Student: How does a binder grip a surface where water-loving acidic groups lie beside oily side chains? That is the problem on this hydrogenase expression/formation protein from unclassified Rhodospirillales.

The target sequence is: MFRMTASPLTPALQRLFNRPDIQQVSSENLDGFIARGDCILFFTGDAVRYPEIDDVAVIIPELMAAFNNRFKVGAINPDTERATAKRFQVGIRPSLVFLREGATLGVLPRVRDWAVYLDEIDALYNAAPQPVPELN

The starting 67-residue minibinder is: MTPEERRDRRIARRVIREMVAAGGRLPPDQEDFRNLPPGLILSLIRSKVERGLIPEELFERIVREER

A model of the two together, with the target as the first chain:
């Protein structure tokens, strides 16, 4: 017996999940997806209750285009979303988790202004390695 | 900007203006839509139409008139 079972995804999330350049991420493919390169994980939650989730779903393809697809994007499958969110310490939806070679670089919760996304992605993925003092 | 991008901005501005004039719809969630890519503005508006926040007939009429 269901207390409340979500109806199908919102149209915006359906379109996002149907894009060939968006990976639908499940427990089965998560580790392989994040292991290589730069990727962003998109944590959705309940877009019917929180309409700003749809705004991020619309923003993501434009971010990918703005950066010439230099990172890949995975949208977390609803059936594994809670467990995956716990693993990455995501408490707020929507959220974007930024990774490089399997390591978390940062988390950006909630819908943000366009310029914030541009600045954060540039800062996280294009920052120079921190210099480490060599032997004197 | 391309002619298509300029048309998309005109559509967005008209939708927002008519919604505000009717005492209705909030604008897109972004603070300064002038700095958004035109495709993003229109996609955000289309998403709000799909959610019933913007009347579909208003959107379709404006799109048709700006063709």

Tutor: Each step mutates the parent sequence, meaning the best binder so far. All structures and effects on binding here are computed, not measured.

Student: What does Pro37Met + Leu44Tyr do to affinity?

Tutor: It sharply reduces predicted affinity. In the parent, loop residue Pro37 rests against target Trp114, and Leu44 in helix 2 meets target Asp55 and Val58. The variant has no reliable pose, so a loosened loop or an oversized tyrosine is only an inference.

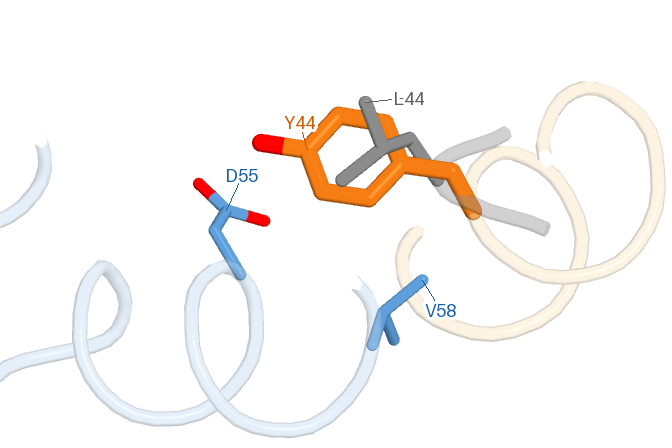
Leu44Tyr, overlaid on the parent's pose near target Asp55 and Val58, with the old side chain gray, the new orange and target residues blue. Dashes in these pictures mark polar contacts in a single prediction; the text follows the consensus of the predictions, so the two can differ.

Student: What happens to binding with Leu44Phe + Arg51Met?

Tutor: It likely drops steeply, and no dependable pose emerges. Methionine cannot keep the salt bridge from Arg51, in helix 2, to target Asp54. Position 44 again receives a ring, so either mutation could be responsible.

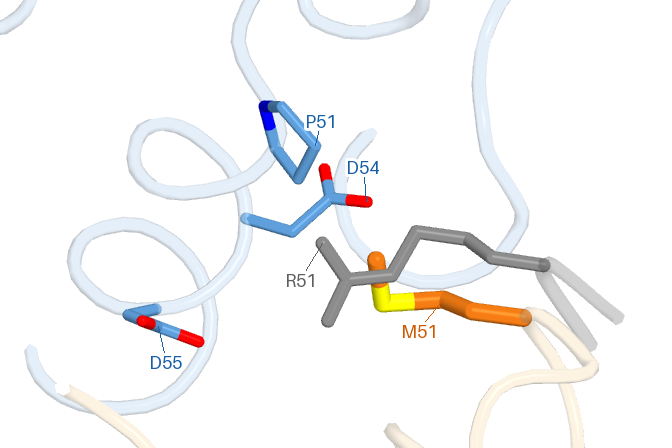
Arg51Met beside target Pro51, Asp54 and Asp55.

Student: Tell me what Gly39Tyr + Leu40Val does.

Tutor: It lowers predicted affinity. In helix 2, Gly39 grazes target Glu62, while Leu40 nestles among target Val58, Ile59, Glu62 and Trp114. Valine may fall short, or tyrosine may crowd the edge, but their placement is uncertain.

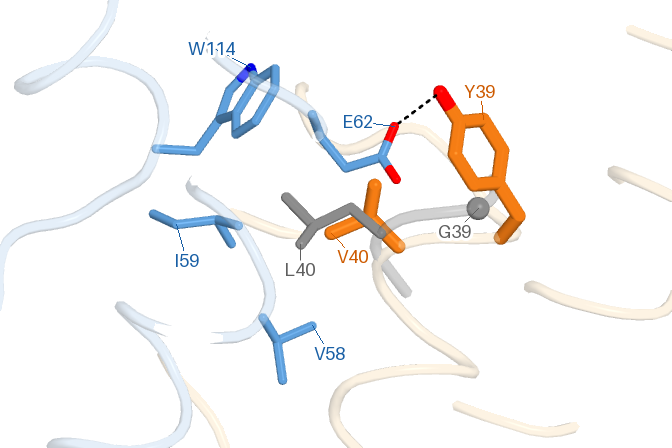
Leu40Val and Gly39Tyr with target Val58, Ile59, Glu62 and Trp114.

Student: How does Gly39Asn + Lys48Tyr affect affinity?

Tutor: Computed affinity falls greatly, leaving no trustworthy pose. Lys48 in helix 2 forms a salt bridge with target Asp55, which neutral tyrosine cannot reproduce. Replacing the glycine may also cost something.

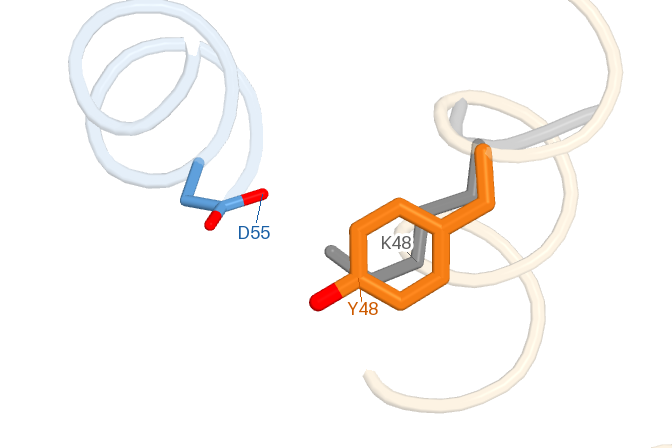
Lys48Tyr, overlaid on the parent's pose near target Asp55.

Student: What happens with Gln30Tyr + Lys48Ser?

Tutor: Binding likely goes down. The binder's loop residue Gln30 hydrogen-bonds to the backbone of target Arg112 and Trp114. Removing its amide along with the lysine's charge plausibly weakens two anchors, though the new contacts are unclear.

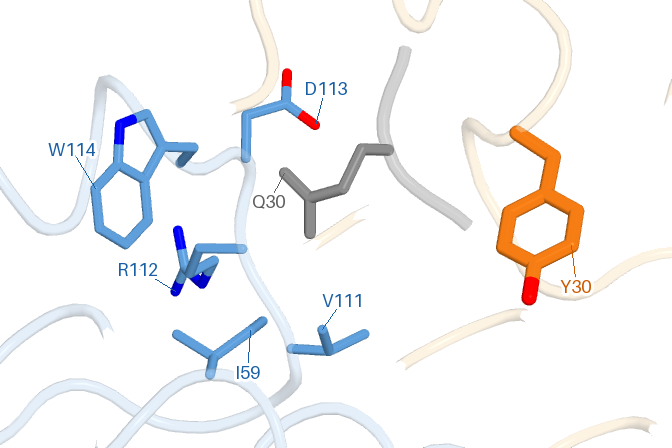
Gln30Tyr, overlaid on the parent's pose near target Arg112, Asp113 and Trp114.

Student: Tell me what Glu31Lys + Ser47Ala does.

Tutor: It raises predicted affinity greatly, and both mutations enter the parent sequence. Glu31 holds a negative charge in the loop near target Asp113; lysine still touches that residue, presumably without the repulsion. In helix 2, Ala47 skims target Asp54 and Val58 much as serine does. Neither mutation's share is isolated.

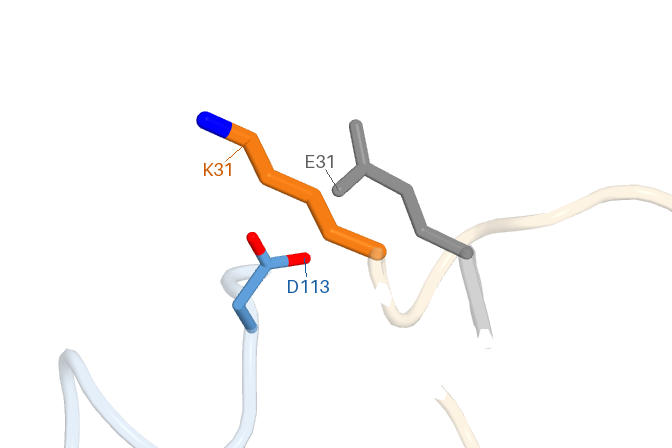
Glu31Lys next to target Asp113.

Student: What does Leu40Asp + Ile45Phe do to affinity?

Tutor: It severely reduces modelled affinity, with no credible pose. Aspartate would bring a charge into leucine's largely oily seat, beside target Glu62, which seems costly. Binder Ile45 in helix 2 has no lasting target contact, though replacing it might disturb the fold.

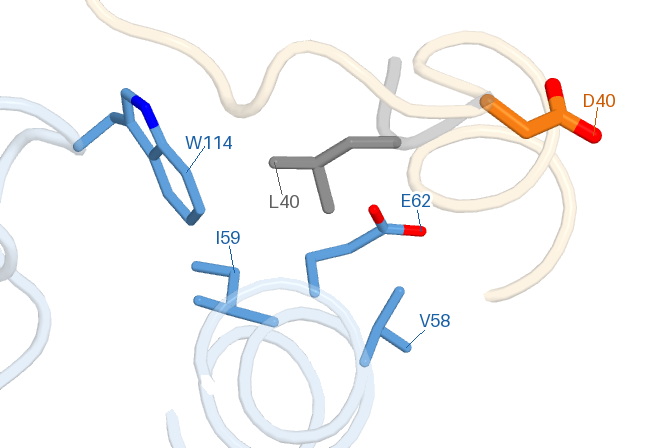
Leu40Asp among target Val58, Ile59, Glu62 and Trp114.

Student: What happens to binding with Lys48Ala + Leu53Met?

Tutor: It likely weakens. Alanine gives up the bridge to target Asp55, and loop position 53 loses its faint touch on target Pro51. Binder Arg51 also loses a hydrogen bond to the backbone of target Val48. A gained contact between binder Glu50 and target Pro11 apparently cannot compensate.

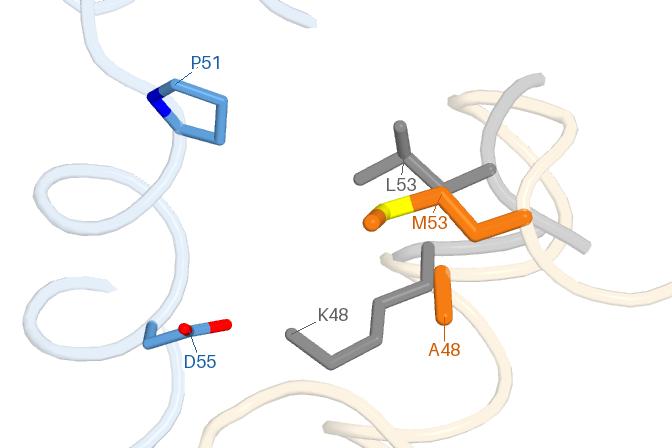
Lys48Ala and Leu53Met with target Pro51 and Asp55.

Student: Tell me what Leu36Phe + Leu40Phe does.

Tutor: It lowers predicted affinity sharply. Loop position 36 keeps target Trp114 and adds Ile59, but position 40 loses target Val58. Binder Gln30 loses its hydrogen bonds to the target backbone, and Lys31 leaves target Asp113. The larger rings may push the loop out of place.

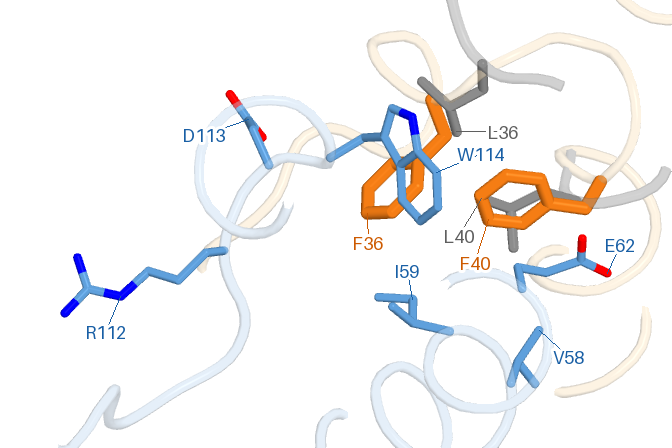
Leu40Phe and Leu36Phe near target Val58, Ile59, Glu62 and Trp114.

Student: How does Asp29Tyr + Leu40Tyr affect affinity?

Tutor: Expected affinity falls. Loop position 29 trades a like-charge approach to target Asp55 for packing against target Glu52 and Val111. However, Tyr40 loses target Val58 and Ile59, and binder Gln30 and Lys31 slip off target Asp113. Again, a ring seems to fit less well than leucine.

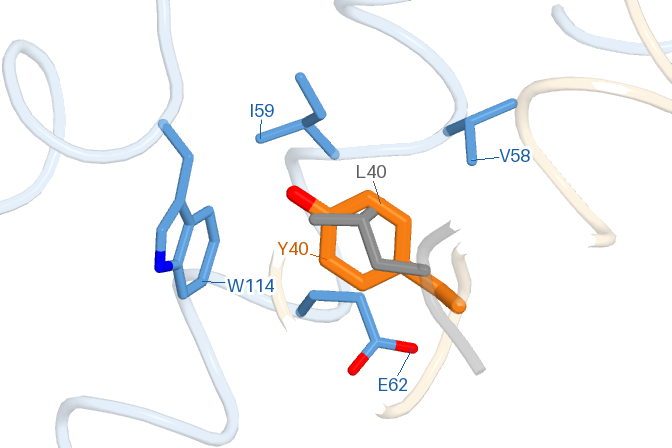
Leu40Tyr with target Val58, Ile59, Glu62 and Trp114.

Student: What happens with Glu50Ser + Arg51Met?

Tutor: Binding likely plummets, and the pose becomes uncertain. These helix 2 neighbours form salt bridges, Glu50 with target Arg15 and Arg51 with target Asp54. The binder's arginine also hydrogen-bonds to the backbone of target Ala47 and Val48. Neutral replacements probably dismantle that network.

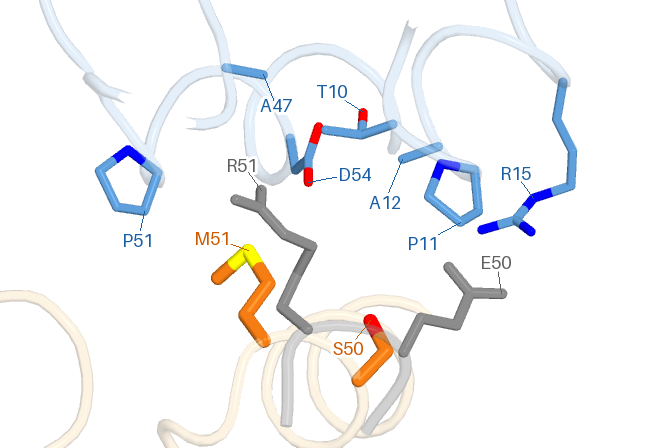
Arg51Met and Glu50Ser near target Arg15, Ala47, Pro51 and Asp54.

Student: Tell me what Lys48Arg + Arg51Leu does.

Tutor: It lowers predicted affinity. Arg48 preserves the bridge to target Asp55, and Leu51 lies against target Thr10, Val48 and Pro51. But leucine offers neither hydrogen bonds nor a charge for target Asp54, suggesting that packing alone is a poor substitute here.

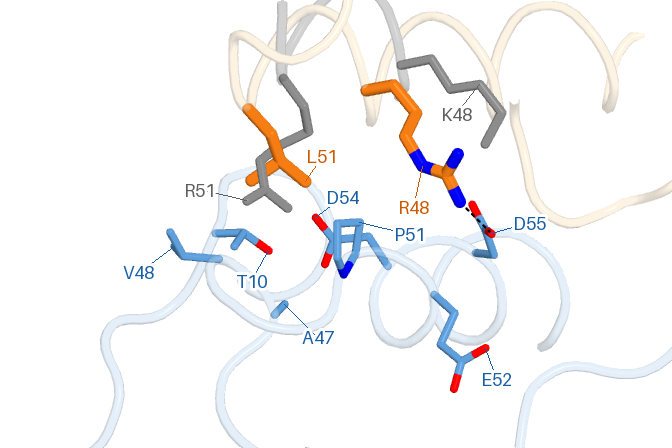
Arg51Leu and Lys48Arg near target Val48, Pro51, Asp54 and Asp55.

Student: What does Gln30Ala + Arg51Gln do to affinity?

Tutor: It cuts computed affinity heavily, and the pose shifts. Ala30 loses glutamine's hold on the target backbone. Gln51 still reaches target Asp54, but through a hydrogen bond in place of a salt bridge. Both ends of the interface probably suffer.

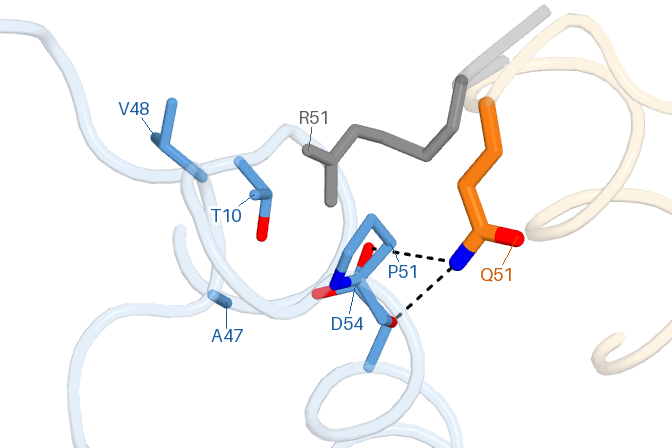
Arg51Gln near target Ala47, Val48, Pro51 and Asp54.

Student: What happens to binding with Ser43Thr + Leu53Val?

Tutor: It likely falls a long way. In helix 2, Thr43 presses on target Val58, which serine only brushes, while position 53 loses its light contact with target Pro51. These small changes do not explain so large a drop.

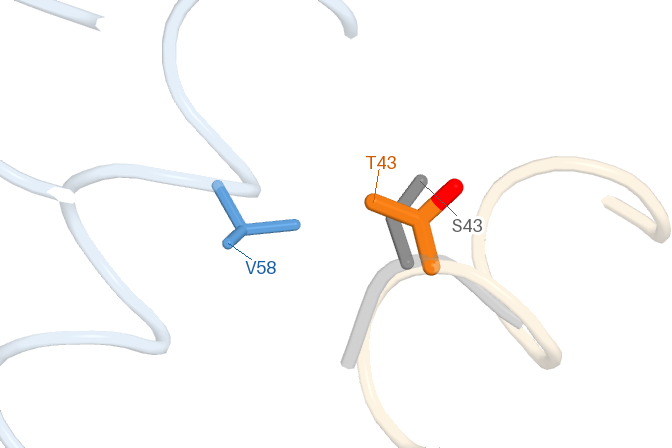
Ser43Thr beside target Val58.

Student: Tell me what Lys31Asn + Leu44Ala does.

Tutor: It lowers predicted affinity drastically, with no reliable pose. Asparagine removes the positive charge near target Asp113, and alanine is probably too short to cover target Asp55 and Val58 as leucine does. Either could matter.

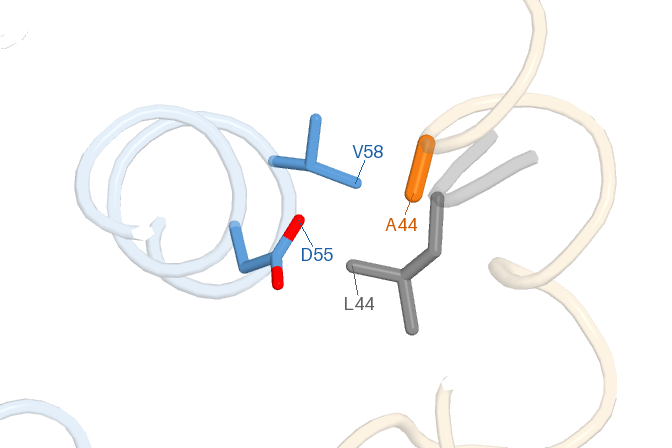
Leu44Ala with target Asp55 and Val58.

Student: How does Asp29Thr + Ile41Gln affect affinity?

Tutor: Predicted affinity rises greatly, and both mutations join the parent sequence. Thr29 only skims target Asp55 and Asp113, but removes an acid from near the former. Relieved repulsion is plausible; Tyr29 removes that charge too, with any benefit perhaps masked by Leu40Tyr. Position 41 in helix 2 has no lasting target contact before or after, though it could contribute indirectly.

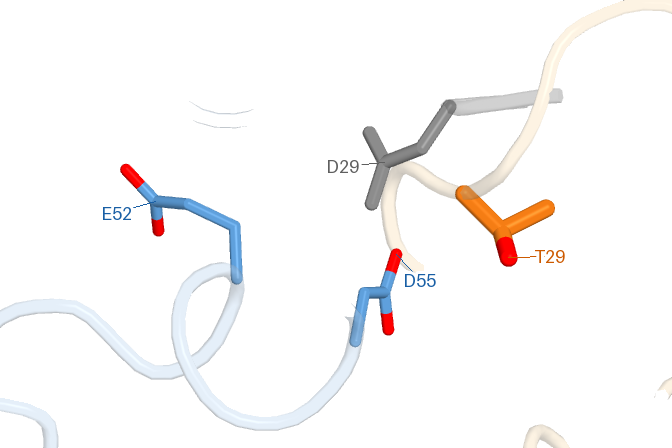
Asp29Thr near target Glu52 and Asp55.

Student: Which design comes out best overall?

Tutor: The one carrying Asp29Thr + Glu31Lys + Ile41Gln + Ser47Ala. It is predicted to bind far better than the starting design, with a confidently modelled interface.

Its sequence is: MTPEERRDRRIARRVIREMVAAGGRLPPTQKDFRNLPPGLQLSLIRAKVERGLIPEELFERIVREER

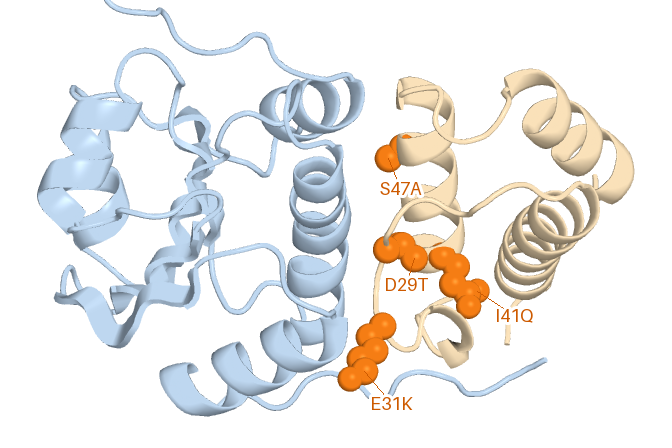
The final complex, with the target pale blue, the binder pale orange and side chains that differ from the start as orange spheres.

Student: So what does this target want from a binder?

Tutor: The predictions favor medium-sized aliphatic side chains at the centre: Leu40 against target Val58, Ile59, Glu62 and Trp114, and Leu44 against target Asp55 and Val58. Binder Leu36 and Pro37 help cover the tryptophan.

Around that centre, they favor matched polar groups. The amide of binder Gln30 meets the backbone of target Arg112 and Trp114, while binder Lys48, Glu50 and Arg51 pair with target Asp55, Arg15 and Asp54, respectively. In the loop, they favor neutral threonine at 29 and lysine at 31.

They argue against acids at binder positions 29 and 31, rings or shorter side chains at 40 and 44, and neutralizing the salt-bridge partners. Because the mutations come in pairs, each preference at a single position remains an inference.